Designing a minibinder against a DUF4377 protein

The target was a DUF4377 domain-containing protein from an unclassified Aureispira, possibly just one domain of it.

Target sequence: MKKVDVLIFMLLSMAVFSCKKGEATTANFRVNSYTVDCVGVGPQKCLLVQEGDLIGTNDWEYFYYGIKGFDYEEGYIYNLNVKQTAIANPLQDASSVEYELIELLSKE

Starting 72-residue binder: NEEEELIAEFAEEMRATAKNTPFTLIDAMQYFQQYMKRNGIKPSPKEQQRMERQAYQAFKEYFKKYKFRPVQ

Computed backbone of the complex, before any changes:
């Protein structure tokens, strides 16, 4: 993969594509049945999630954020519909996007 | 070492990217995980947490130096 292609991919992965203040999008999330130990500002737990084309694969990504309204319980694989709202002036130790549970699609 | 070089490469790419979009330190951590996985880097749990601490401090310095801003 060329360095330019890597940078474009990174932008897609890093940029929360709702980019503008107050704009919201929805997407389906799949959440793994266990969390992993990770370090953000300090030691924490990270959810393991799948979005988009990852859903249904064996490929899971660390998710350092919370999902508002989501009461996570280990032992279940979740499918969620999640609202994502860009935060105009986010705190640097917090997400640039607010994630909010719209609907619990399944809890398996 | 290789870990320091990896973190520095990522931080430089992050700096170039963040000039044009809202981007936080925690966003950088999430992307760094994806960056490692994409490059086939699978550290042990202990190595993972050490790298995360190093990366967070490096990103903090980059954000301070370059004053990341919302999309213009």
């Amino acid at each position: 993969m060329k360095k330019v292609d890597v940078l474009i991919f990174m932008l897609l992965s890093m940029a929360v594509f709702s980019c503008k203040k107050g704009e919201a999008t929805t997407a389906n999330f799949r959440v793994n049945s266990y969390t992993v130990d990770c370090v953000g500002v300090g030691p924490q737990k990270c959810l393991l999630v799948q979005e988009g084309d990852l859903i249904g694969t064996n490929d899971w990504e660390y998710f350092y954020y919370g999902i508002k309204g989501f009461d996570y319980e280990e032992g279940y694989i979740y499918n969620l519909n999640v609202k994502q709202t860009a935060i105009a002036n986010p705190l640097q130790d917090a997400s640039s996007v607010e994630y909010e549970l719209i609907e619990l699609l399944s809890k398996e | 070492n290789e870990e320091e070089e990896l973190i520095a490469e990522f931080a430089e790419e992050m700096r170039a990217t963040a000039k044009n979009t809202p981007f936080t330190l925690i966003d950088a951590m999430q992307y760094f995980q994806q960056y490692m996985k994409r490059n086939g880097i699978k550290p042990s749990p202990k190595e993972q947490q050490r790298m995360e601490r190093q990366a967070y401090q490096a990103f903090k310095e980059y954000f301070k130096k370059y004053k990341f801003r919302p999309v213009q």

The site included the target's strand segments D37 to V39 and E61 to F63, the adjoining loop residues G40, V41, Y64 and Y65, and a loop from I87 to S96. All structures and binding effects here were computed rather than measured, and may be mistaken. Each mutant was built from, and compared with, the best design so far, called the incumbent. Positions given for swaps are the binder's.

1. The first mutant combined T to S at position 17, D to E at 27, R to K at 53 and F to L at 63. On the target, T17 had touched L11 and M14, D27 had hydrogen-bonded to Y65 and S96, R53 had met V39, and F63 had met Q92. The set was predicted to be neutral, so the starting design remained the incumbent. S17 and L63 kept little or no contact, but K53 stayed in place and E27 bonded to target S95 and S96, perhaps preserving the acid's role.

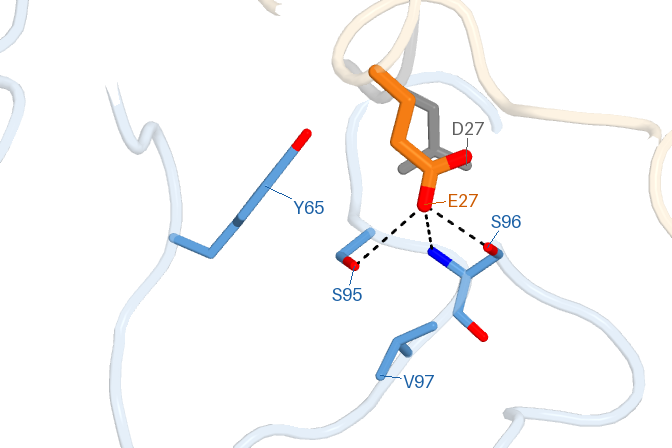
D to E at position 27 is shown with the old side chain gray, the new one orange, and target Y65, S95 and S96 blue. In every panel, a dashed line is a polar contact in that particular model; the text goes by what most predictions agree on, which may be fewer bonds.

2. A lone swap, I to L at position 26, altered a helix 2 residue lying against target G40, Y65, D93 and A94. Predicted binding was stronger, and the mutant became the incumbent. Leucine kept those neighbors and also reached target Y64. Branching farther from the backbone than isoleucine, it probably fitted this tyrosine-lined surface better and sat more comfortably in a helix.

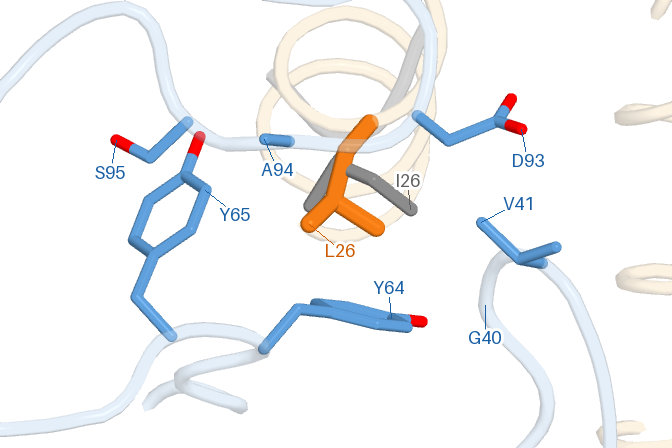
I to L at position 26, among target G40, Y64, Y65, D93 and A94.

3. T to I at position 17, in helix 1, came with D to R at 27, in helix 2. The threonine had touched target M10 and M14, and the aspartate had bonded to target Y65 and S96. The pair was predicted to weaken binding greatly and was dropped. No reliable pose emerged. Arginine cannot accept hydrogen bonds as a carboxylate does, making it the likelier cause.

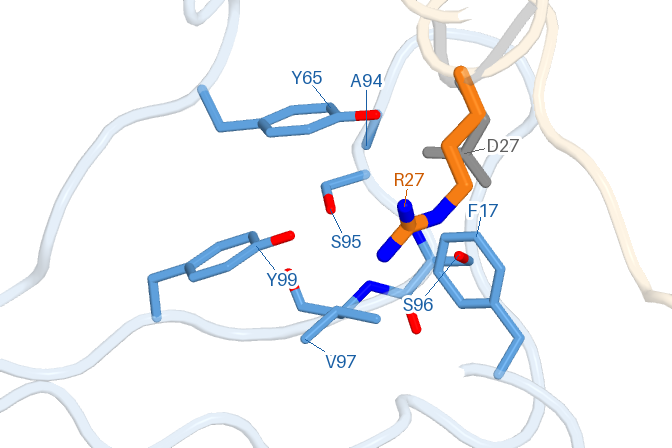
D to R at position 27, near target Y65, S95 and S96.

4. Helix 2 received L to I at position 25, M to P at 29, Q to M at 30 and R to E at 38. L25 had touched target Q92, M29 target Y64, and R38 target F9, while Q30 had bonded to the target backbone at Y62 and Y64. Predicted binding was far weaker, and the incumbent stood. The binder's placement became uncertain. Proline may have disrupted the helix, and methionine lacks glutamine's hydrogen-bonding amide.

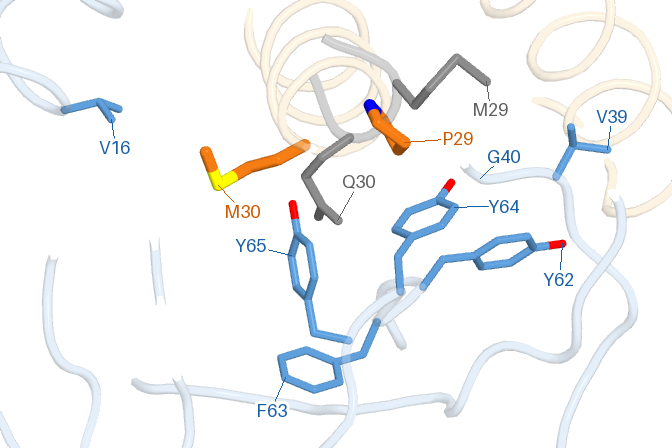
Q to M at position 30 and M to P at 29, beside target Y62, Y64 and Y65.

5. The swaps were F to Y at position 23, L to V at 25, D to N at 27 and Q to D at 30. F23, in a loop, had no lasting contact, whereas the others had held the target at Q92, at Y65 and S96, and at Y62 and Y64, respectively. This combination was predicted to be highly deleterious and was discarded. With no dependable pose, one could only suspect that removing the charge at 27 and shortening residue 30 upset neighboring hydrogen bonds.

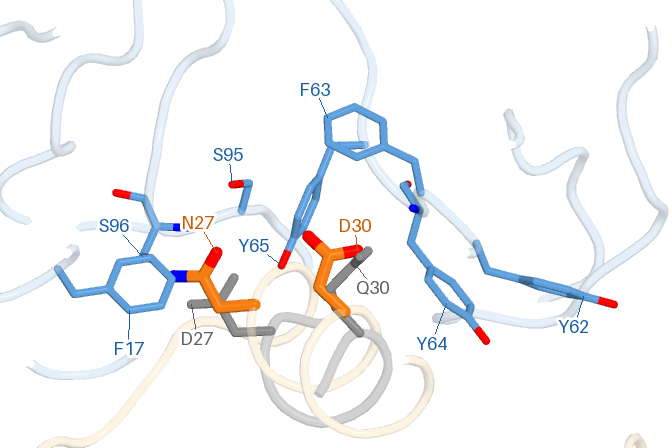
Q to D at position 30 and D to N at 27, near target Y62, Y64, Y65 and S96.

6. E to V at position 52, in helix 3, accompanied Q to H at 72, the C terminus. E52 had touched target C38 and bonded to target Y64 and the backbone of V39, while Q72 had no steady partner. Predicted binding was weaker, so neither swap was kept. Neither new residue held the target, and the pose shifted. The short, nonpolar valine probably left helix 3 without a polar anchor.

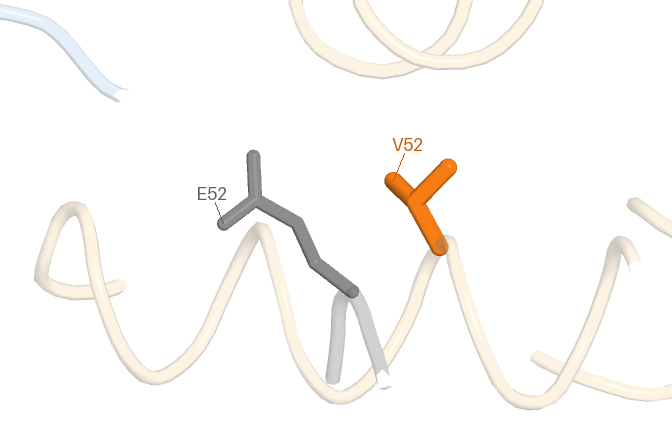
E to V at position 52, with no target residue near enough to draw.

7. This mutant paired E to N at position 13 with E to T at 52. The first glutamate, in helix 1, had only grazed target V6, and the second had linked target V39 and Y64. The swaps were predicted to weaken binding sharply and were rejected. No trustworthy pose was found. Threonine can hydrogen-bond but may have been too short to replace E52, although a cost at 13 could not be excluded.

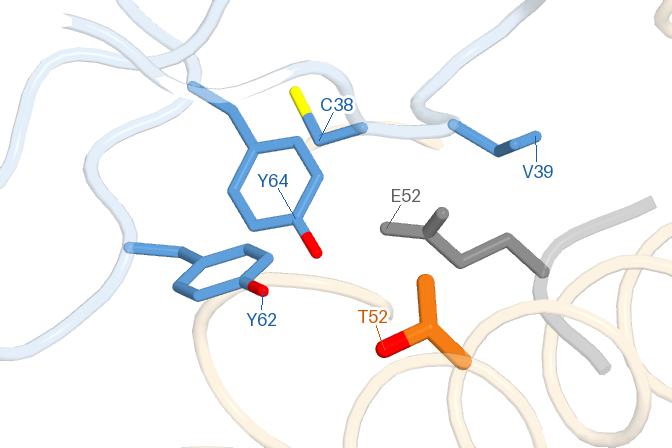
E to T at position 52, near target C38, V39 and Y64.

8. In the binder's tail, P to I at position 70 and Q to N at 72 replaced residues with no persistent target contact. Predicted binding was essentially unchanged, and the incumbent stayed. The replacements found no partners either, which probably explained their lack of effect.

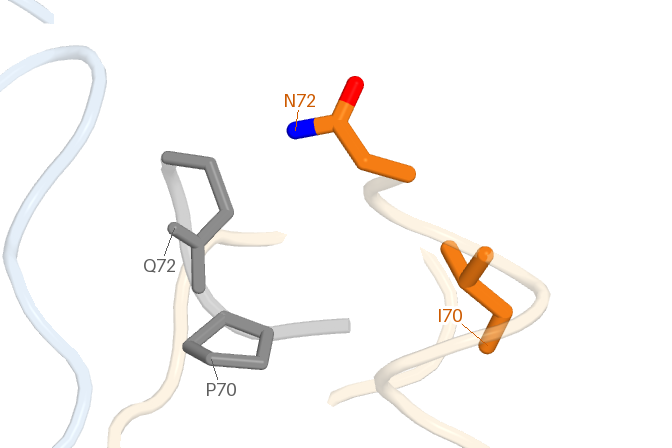
P to I at position 70 and Q to N at 72, with no target residue close enough to show.

9. Next came L to F at position 26 and M to R at 29. Both helix 2 residues had rested on target Y64, and L26 also on target G40, Y65, D93 and A94. The pair was predicted to be strongly deleterious and went no further. The complex had no well-defined arrangement. A rigid ring may have crowded the leucine's space, or the arginine's charge may have suited this close packing poorly.

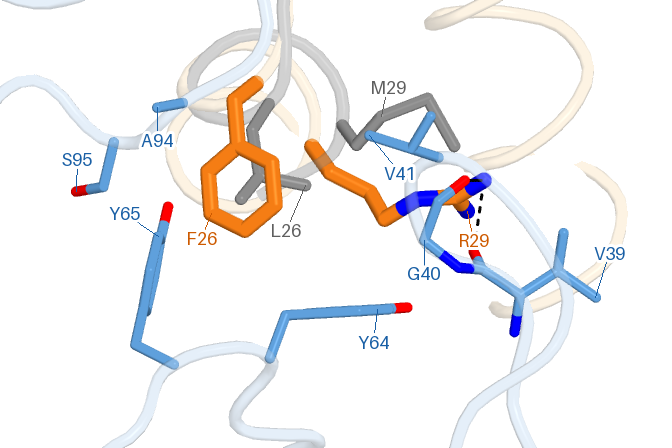
L to F at position 26 and M to R at 29, beside target G40, Y64, Y65 and A94.

10. Q to V at position 34 joined E to F at 52. Q34, in helix 2, had touched target F9 and E61, and E52 had bonded to target V39 and Y64. Predicted binding was weaker, and the mutant was set aside. Its pose was unreliable, but phenylalanine could not have made the glutamate's bonds. Three different replacements at 52, each with a second swap, now suggested that glutamate mattered there.

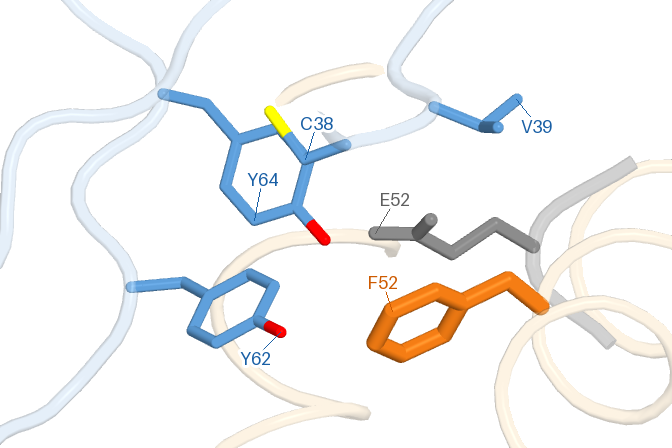
E to F at position 52, near target C38, V39 and Y64.

11. The swaps were T to I at position 17 and K to R at 37. T17 had lain against target M10 and M14, and K37, in helix 2, had formed salt bridges with target D59 and E61. Together they were predicted to strengthen binding, giving a new incumbent. I17 kept the methionine contacts. R37 paired with target D59, touched E61 and bonded to the backbone of W60, perhaps helped by its broad guanidinium group. The tolerance of I17 also pointed to R27 as the problem in mutant 3.

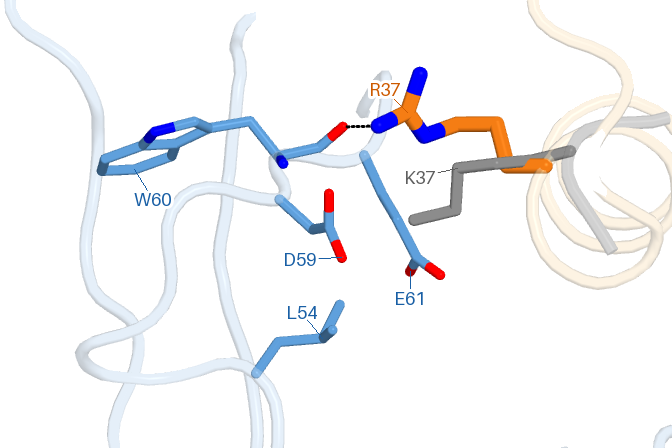
K to R at position 37, beside target D59, W60 and E61.

12. Q to R at position 48 was combined with P to G at 70. Q48, in helix 3, had leaned on target Y62, while P70 had no regular partner. The pair was predicted to be beneficial and was carried forward. R48 added a hydrogen bond to that tyrosine, and G70 brushed target A88 to P90. Arginine's reach, a more flexible tail, or both could have helped.

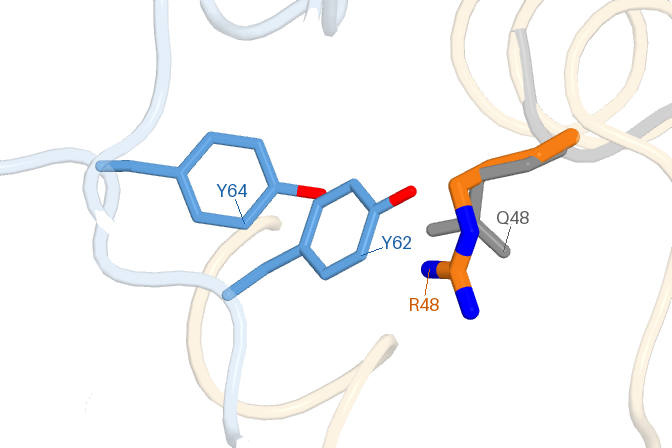
Q to R at position 48, near target Y62 and Y64.

13. This mutant carried D to N at position 27, Q to G at 30, R to D at 37 and Y to W at 56. On the target, D27 had bonded to Y65 and S96, Q30 to Y62 and Y64, R37 to E61, and Y56, from helix 3, to D93. Predicted binding was much weaker, and all were discarded. No convincing pose remained. Glycine removed a bonding side chain and D37 put acid against acid, either of which might have been costly.

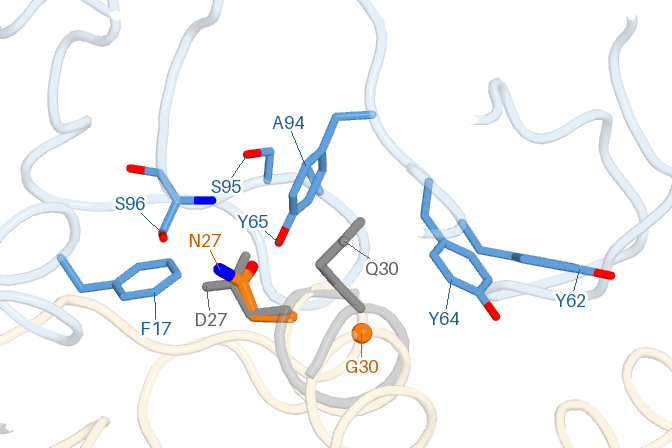
Q to G at position 30 and D to N at 27, near target Y62, Y64, Y65 and S96.

14. T to Q at position 21 came with Q to K at 34. T21, in a loop, had no stable contact, and Q34 had hydrogen-bonded to target E61. Predicted binding was stronger, and this mutant took over as incumbent. Q21 only skimmed target F17, whereas K34 formed a salt bridge with target E61. Charge pairing seemed the likelier source of the gain.

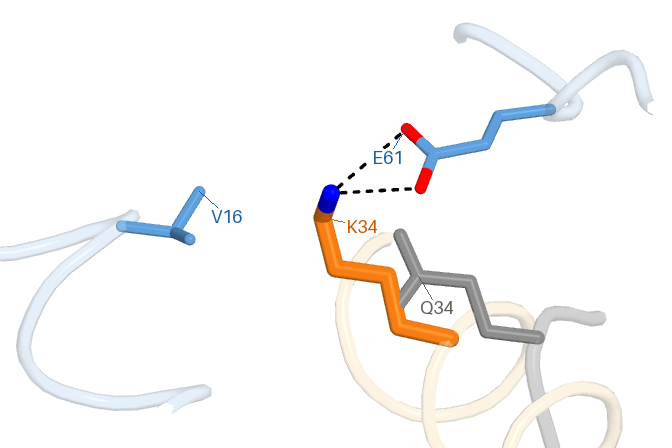
Q to K at position 34, near target V16 and E61.

15. The next pair was R to Y at position 38 and F to G at 63. R38 by then had no steady partner, and F63, in helix 3, had rested on target Q92. The swaps were predicted to be severely deleterious and were not retained. Y38 gained contact with target V6 and F9, but G63 held nothing, and binder Q72 lost a backbone bond to target P90. Leucine at 63 had been tolerated in mutant 1, so glycine may have removed necessary bulk or destabilized the helix.

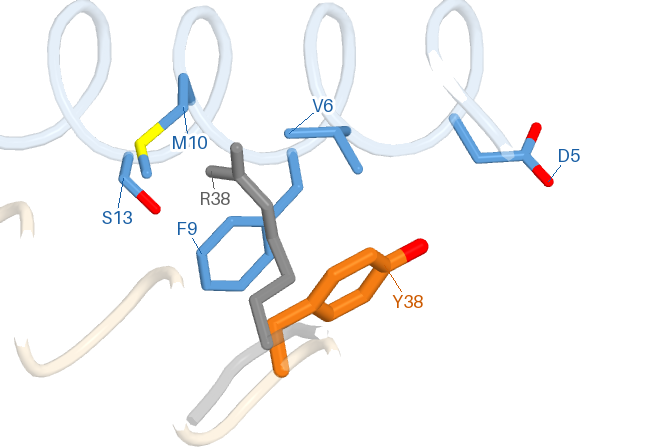
R to Y at position 38, near target V6, F9 and M10.

16. L to V at position 26 accompanied R to E at 37. L26 had touched target V41, Y64, Y65 and A94, and R37 had touched target L54 and paired with E61. They were predicted to weaken binding, leaving the incumbent in place. V26 met target Y65 and D93 to S95 but no longer V41 or Y64, and E37 lost contact. Shorter reach and charge repulsion were both plausible causes.

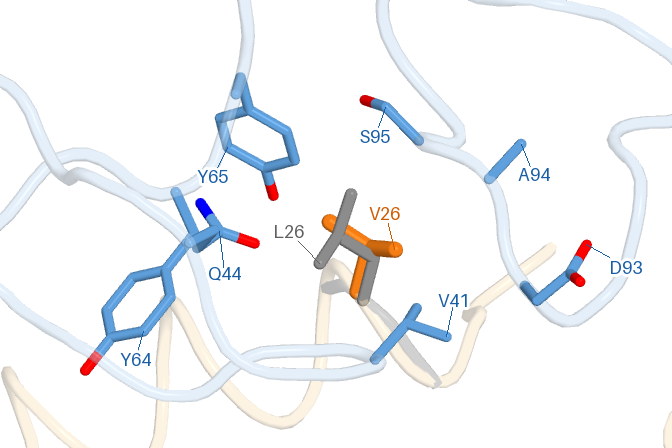
L to V at position 26, among target V41, Y64, Y65 and A94.

17. The swaps were Q to A at position 33 in helix 2 and, in helix 3, Q to I at 49, R to K at 53 and Y to L at 56. Q33 had contacted target E61, Y62 and Y64, Q49 and R53 had touched target V39, and Y56 had met target V41 and D93. The set was predicted to be beneficial and became the incumbent. I49 spread across target D37 to V39, A33 kept Y64, L56 kept V41, and K53 just reached V39. Better nonpolar packing may have outweighed the lost hydrogen bonds, though no swap was isolated.

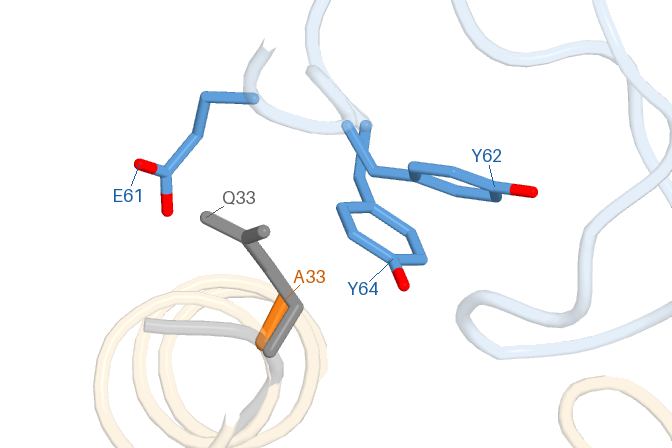
Q to A at position 33, beside target E61, Y62 and Y64.

18. D to W at position 27 was paired with K to R at 34. D27 had bonded to target Y65 and S96, and K34 had contacted target E61. Predicted binding was far weaker, and the incumbent was retained. R34 formed a salt bridge with that glutamate, but W27 hardly touched the aspartate's former partners. Losing the carboxylate's hydrogen bonds was the likelier explanation.

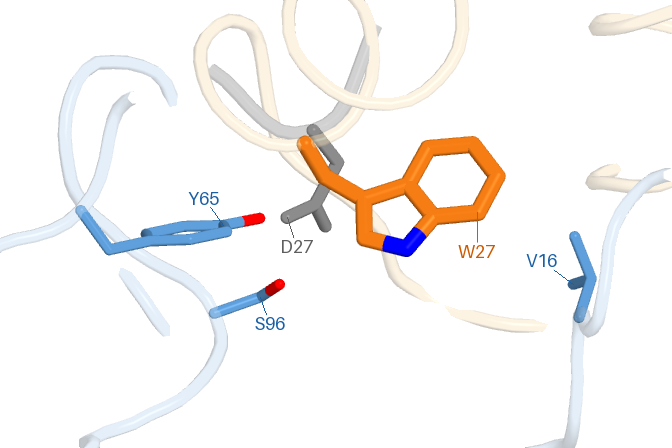
D to W at position 27, near target Y65 and S96.

Mutant 17 was the best design overall, with much stronger predicted binding than the start and a confidently modelled interface. It accumulated the swaps of mutants 2, 11, 12, 14 and 17.

Final sequence: NEEEELIAEFAEEMRAIAKNQPFTLLDAMQYFAKYMRRNGIKPSPKERIRMEKQALQAFKEYFKKYKFRGVQ

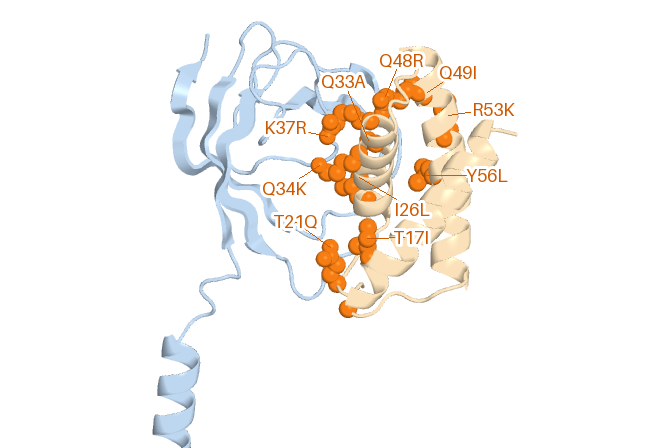
The final complex is shown with the target pale blue, the binder pale orange, and side chains that differ from the start as orange spheres.

Against this target, the predictions favored an interface carried by helices 2 and 3. Leucine at 26 suited the surface around target Y64 and Y65, supported by L25 and M29. The preferred polar anchors were an acid at 27 for target S96, glutamine at 30 for the target backbone at Y62 and Y64, and glutamate at 52 for target V39 and Y64. Positive side chains at 34 and 37 complemented target D59 and E61, arginine at 48 suited target Y62, and aliphatic residues at 49 and 56 covered target V39 and V41.

The predictions disfavored mutants that lost those anchors, put an acid at 37, made residue 26 smaller or aromatic, or placed proline or glycine within these helices. Only leucine at 26 was tested alone, so the other preferences remained inferences from combined swaps.